The target is a flagellar protein from Alcanivoracaceae.

Target sequence: MKISADAVSQALSSVAHSALTPRQRVERVLNEVLTEERQTAVPEDLLPPVQQVNGVLRAYGVEFELSEHSGRTIIRLVDRESGEVIREIPPEELITLSERLEQIRGLLIRLTA

Starting minibinder sequence: MSEEEEKLLEEIIKKLIDAVIELLRILFGDDEEADKLEEEFKNNPETQKAVLAEARRLVKAFANAEDEEEADEIFWSSIEKIFKLFRKLLNQ

All structures and binding effects described here are computed predictions, not measurements.

## Design 1

The binder receives Glu11Asp/Lys84Phe. Glu11, in helix 1, rests against target Leu107, while Lys84, in helix 4, has no stable target contact. Prediction places the design level with the starting binder, which remains the current lead. Asp11 still reaches Leu107 and Phe84 finds no partner, so the interface appears little changed.

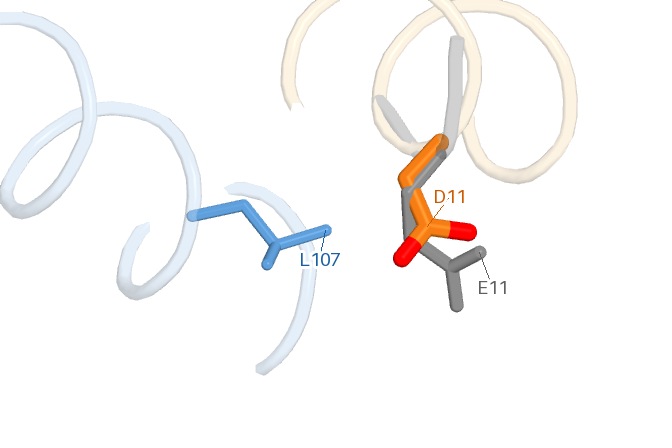
Glu11Asp beside target Leu107, with the old side chain in gray, the new one in orange and the target in blue. In every panel, a dashed line is a polar contact in that particular model; the discussion ignores those that don't recur across predictions.

## Design 2

Glu5Lys reverses the charge of a helix 1 residue that touches target Leu111. Predicted binding is on par with that of the current lead, which is retained. Lys5 keeps the contact, suggesting that charge matters little here.

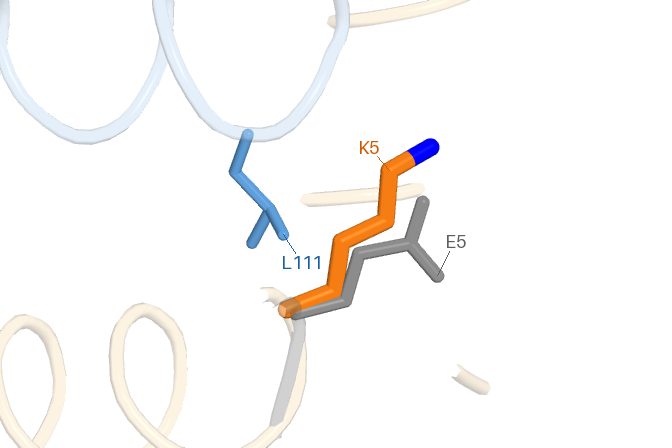
Glu5Lys beside target Leu111.

## Design 3

Leu16Tyr/Ile79Met alters two helices: Leu16 contacts target Ile104, and Ile79 contacts target Val56 and Leu101. Relative to the current lead, the pair sharply lowers predicted affinity and is dropped. Tyr16 still meets Ile104, but Met79 loses Leu101. A bulky, partly polar ring or a more flexible chain may fit this nonpolar surface poorly; their effects cannot be separated.

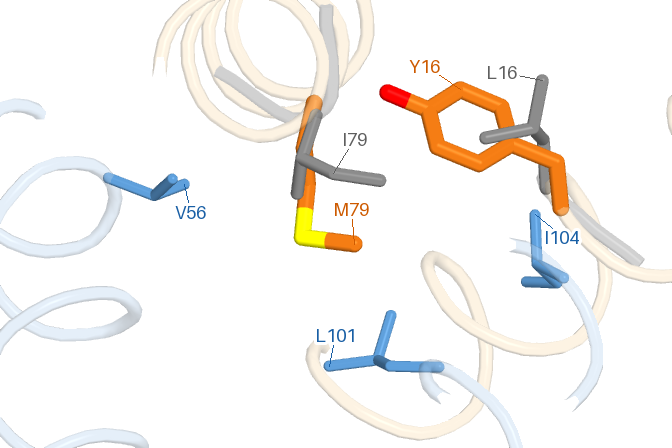
Leu16Tyr/Ile79Met near target Val56, Leu101 and Ile104, with the old binder superposed on the new pose.

## Design 4

Phe28Thr/Glu33Ala replaces residues in helices 1 and 2, neither in steady contact with the target. Modelled affinity increases, and this design becomes the current lead. Thr28 only grazes target Arg87, Ala33 makes no stable contact, and binder Phe83 loses target Leu57. These contacts do not explain the gain.

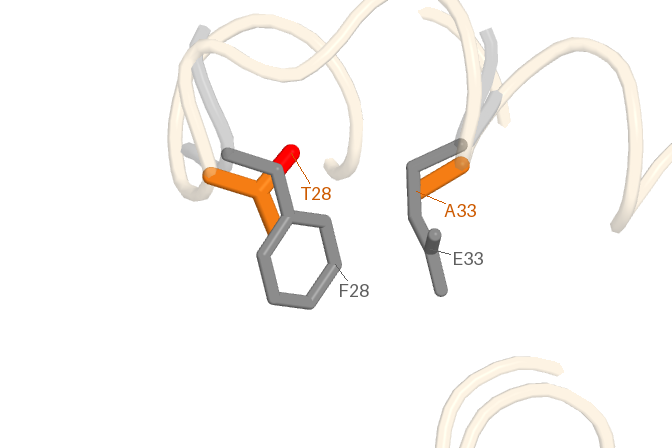
Phe28Thr/Glu33Ala, with the old binder superposed on the new pose and no target residue near enough to draw.

## Design 5

Leu27Lys changes a helix 1 residue seated against target Leu57, Phe64 and Leu77. The computation places it far below the current lead, and it is discarded. Lys27 retains only Leu77, and binder Phe75 loses target Leu101. The likely cost is placing a charge in a hydrophobic patch.

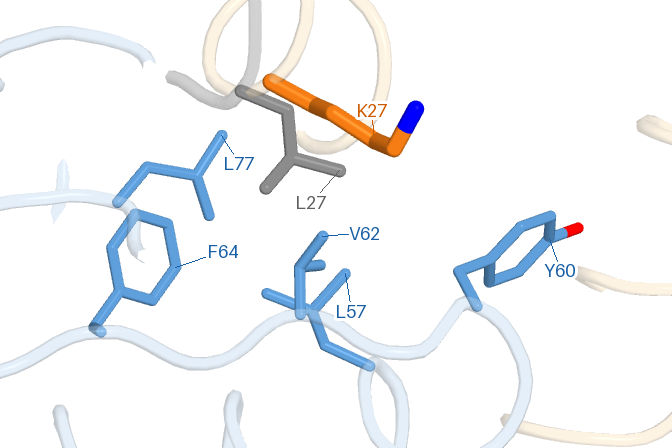
Leu27Lys among target Leu57, Tyr60, Val62, Phe64 and Leu77.

## Design 6

Glu22Tyr/Leu27Val replaces Glu22, which touches target Leu97, and Leu27, which meets target Leu57, Phe64 and Leu77. Predicted binding is better than that of the current lead, and both mutations are carried forward. Tyr22 spreads over target Glu93, Thr96, Leu97 and Arg100, while Val27 contacts target Leu57 and Tyr60. Binder Trp76 gains a hydrogen bond to target Gln52, and binder Phe83 recovers Leu57. The ring plausibly covers more surface while valine keeps position 27 nonpolar, though neither mutation is tested alone.

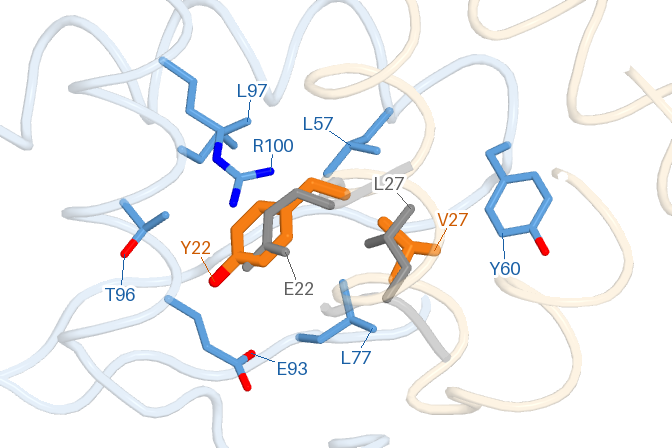
Glu22Tyr/Leu27Val with target Leu57, Tyr60, Leu77, Glu93, Thr96, Leu97 and Arg100.

## Design 7

Leu8Ala/Phe75Met affects Leu8, which touches target Arg110 and Leu111, and Phe75 of helix 4, which lies against target Leu101, Ile104, Arg105 and Leu108. With the current lead as baseline, the pair lowers expected affinity and is not kept. Ala8 loses Arg110, Met75 loses Leu101, and binder Ile12, Leu23 and Ile26 also shed contacts. Reduced hydrophobic bulk at either site probably loosens the fit.

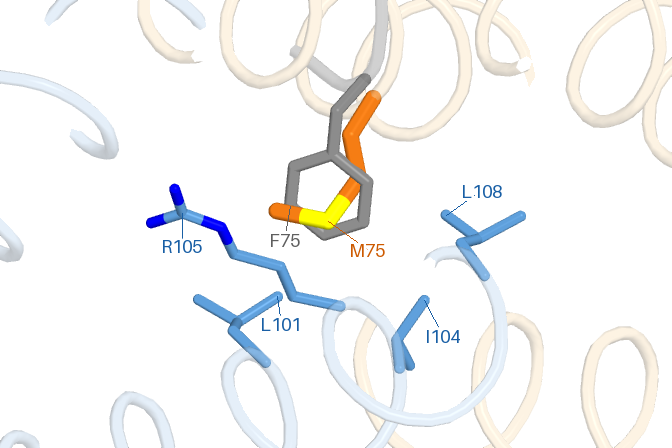
Phe75Met with target Leu101, Ile104, Arg105 and Leu108.

## Design 8

Glu11Ser/Phe83Asp changes Glu11, next to target Leu107, and Phe83 of helix 4, which covers target Val56, Leu57 and Tyr60. Computed affinity decreases, so the current lead stands. Ser11 scarcely reaches Leu107, Asp83 keeps only Tyr60, and binder Trp76 loses its hydrogen bond. A carboxylate facing nonpolar residues is the likelier cause, although serine may contribute.

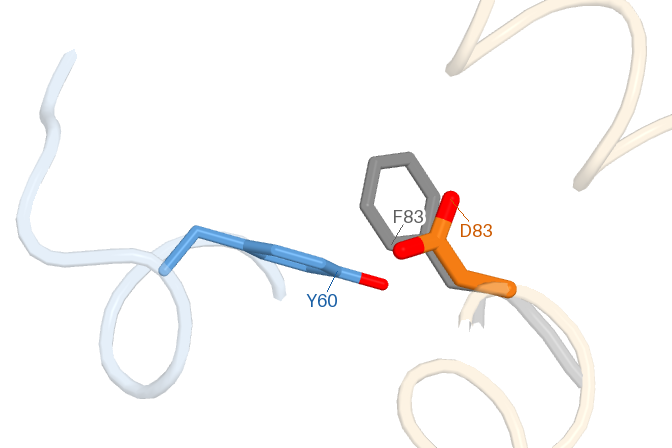
Phe83Asp beside target Tyr60, with the old binder superposed on the new pose.

## Design 9

Leu90Met alters a residue near the end of helix 4 that has no stable target contact. Prediction ranks it above the current lead, which it replaces. Met90 reaches target Tyr60. Binder Leu23 trades target Val53 for Phe64, and binder Trp76 gains target Pro49 but loses its hydrogen bond to Gln52. The longer, sulfur-bearing chain probably extends the interface by lying against the aromatic ring.

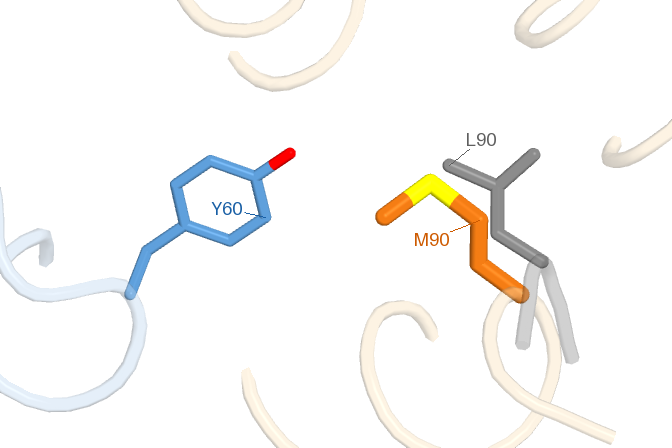
Leu90Met beside target Tyr60.

## Design 10

Glu5Asp shortens the acidic side chain next to target Leu111. Modelled binding matches that of the current lead, which is unchanged. Asp5 preserves the contact, as lysine did, consistent with a tolerant position at the edge of the interface.

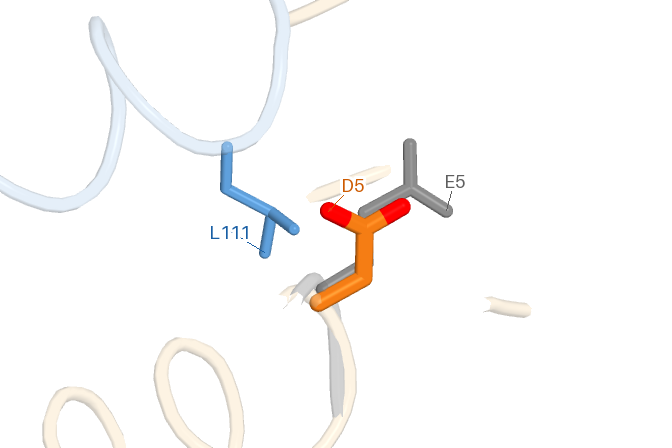
Glu5Asp beside target Leu111.

## Design 11

Leu23Tyr/Val27Ala changes adjacent turns of helix 1. Leu23 contacts target Leu57, Phe64 and Leu97; Val27 contacts target Leu57 and Tyr60 and makes a backbone hydrogen bond to target Arg87. The pair greatly lowers predicted affinity and is dropped. Tyr23 adds Tyr60, but Ala27 only brushes target Leu77 and Arg87, and binder Ile26 loses target Phe64 and Ile89. Tyrosine may crowd the patch while alanine underfills it.

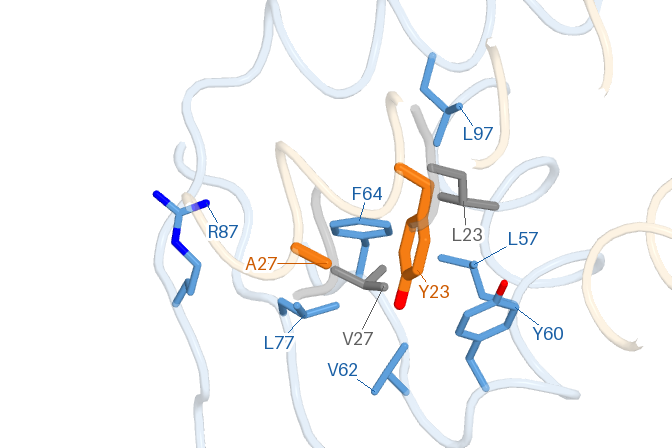
Leu23Tyr/Val27Ala with target Leu57, Tyr60, Val62, Phe64, Leu77, Arg87 and Leu97.

## Design 12

Phe62Val/Glu80Ala replaces Phe62 of helix 3, which rests on target Leu108, Ile109 and Thr112, and Glu80 of helix 4, which touches target Val56. Expected affinity decreases against the current lead, and neither mutation is kept. Ala80 retains Val56, whereas Val62 makes only glancing contact with Thr112, suggesting that the missing ring is the larger cost.

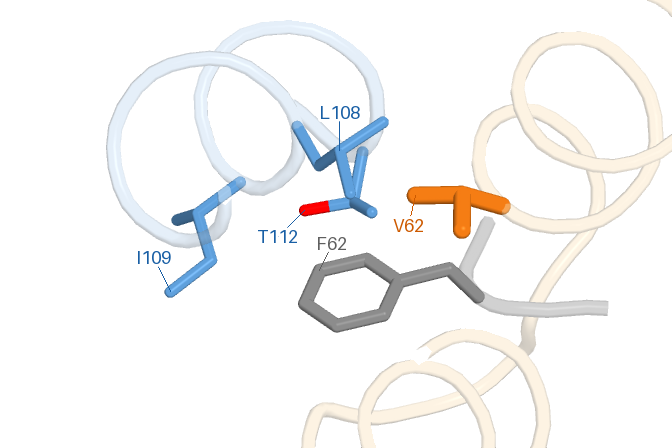
Phe62Val with target Leu108, Ile109 and Thr112.

## Design 13

Leu16Met/Val27Ser changes Leu16, on target Ile104, and Val27, on target Leu57 and Tyr60. The computation places the pair below the current lead, which stays. Met16 keeps Ile104, but Ser27 loses Tyr60 and the backbone hydrogen bond to target Arg87. A small polar residue probably suits this patch poorly, though methionine may share the cost.

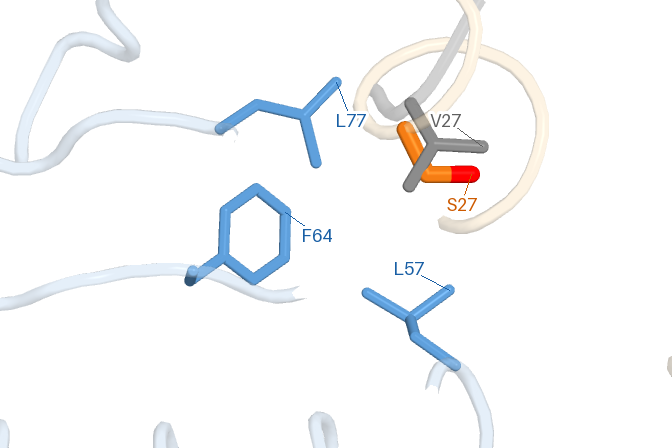
Val27Ser near target Leu57, Phe64 and Leu77, with the old binder superposed on the new pose.

## Design 14

Leu16Met/Ala19Phe again changes the leucine on target Ile104, along with an alanine that lightly touches target Leu97, Arg100, Leu101 and Ile104. Predicted binding is worse than that of the current lead, and the pair is discarded. Met16 keeps its contact and Phe19 engages Leu97, Leu101 and Ile104, yet binder Lys15 loses its hydrogen bond to target Gln103 and binder Ile79 loses target Val56. The ring may displace its neighbors, but Leu16Met, shared with Design 13, could also be responsible.

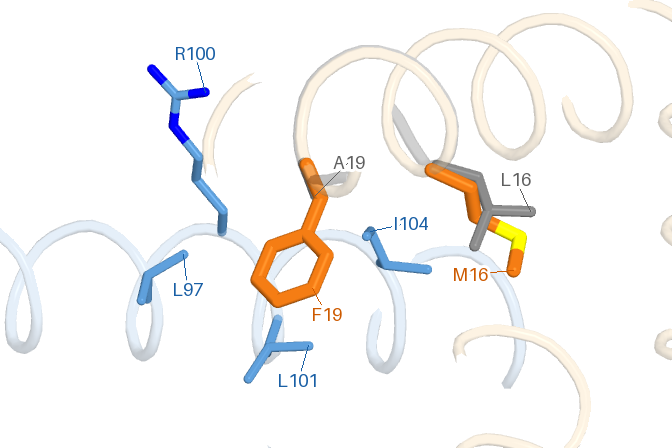
Leu16Met/Ala19Phe with target Leu97, Arg100, Leu101 and Ile104.

## Design 15

Phe62Asn/Phe75Ala replaces two rings that share target Leu108 and together span target Leu101 to Thr112. Measured against the current lead in the model, the pair strongly lowers predicted affinity and is not kept. Asn62 touches only Leu108, and Ala75 has no steady contact. Loss of hydrophobic cover along this target helix is the likely reason.

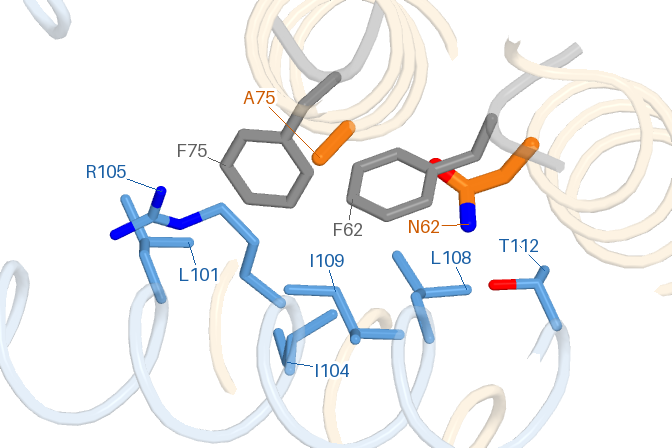
Phe62Asn/Phe75Ala with target Leu101, Ile104, Arg105, Leu108, Ile109 and Thr112.

## Design 16

Phe62Tyr adds a hydroxyl to the ring lying on target Leu108, Ile109 and Thr112. Computed affinity is maintained, and the current lead is retained. Tyr62 keeps Leu108 and Thr112, though not Ile109, suggesting that the aromatic ring supplies most of what this site needs.

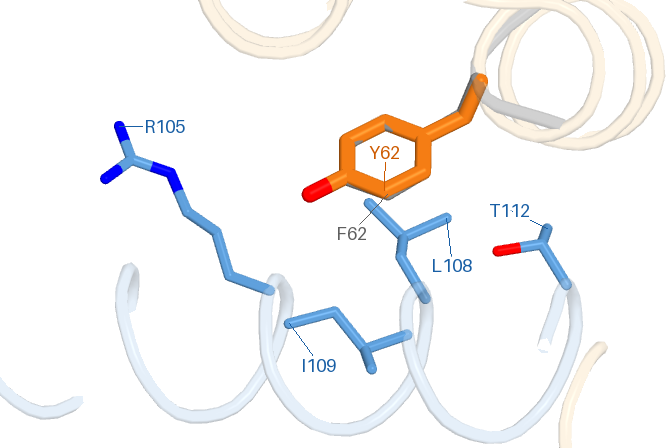
Phe62Tyr with target Arg105, Leu108, Ile109 and Thr112.

## Final design and target preferences

The best binder is Design 9, carrying Glu22Tyr/Leu27Val/Phe28Thr/Glu33Ala/Leu90Met. It is predicted to bind far better than the starting binder, with a confidently modelled interface.

Final sequence: MSEEEEKLLEEIIKKLIDAVIYLLRIVTGDDEAADKLEEEFKNNPETQKAVLAEARRLVKAFANAEDEEEADEIFWSSIEKIFKLFRKLMNQ

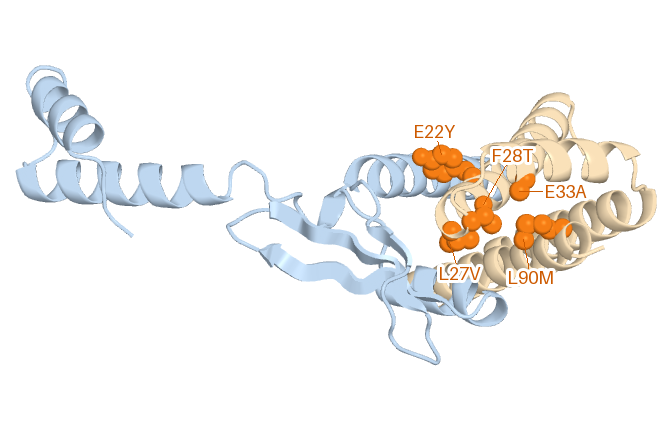
The final complex, with the target in pale blue, the binder in pale orange and side chains that differ from the start as orange spheres.

The predictions favor a broad hydrophobic face built from binder helices 1, 3 and 4. At one end, aromatic rings at binder positions 62 (Phe or Tyr) and 75 (Phe), supported by Ile12 and Leu16, cover the target helix around Ile104 and Leu108. At the other, medium aliphatic residues at binder positions 23, 26 and 27 fill the patch around target Leu57 and Phe64. Binder Trp76, Ile79 and Phe83 line target Val56, while binder Tyr22 and Met90 extend coverage at target Leu97 and Tyr60, respectively. Polar links, never mutated here, join binder Lys15 to target Gln103 and binder Glu68 and Asp72 to target Arg105.

Binder positions 5 and 11 appear to tolerate modest changes. The predictions disfavor lysine at binder position 27 and, on the evidence of paired mutations only, alanine or serine there, aspartate at 83, loss of the rings at 62 and 75, and bulky aromatics at 16, 19 and 23.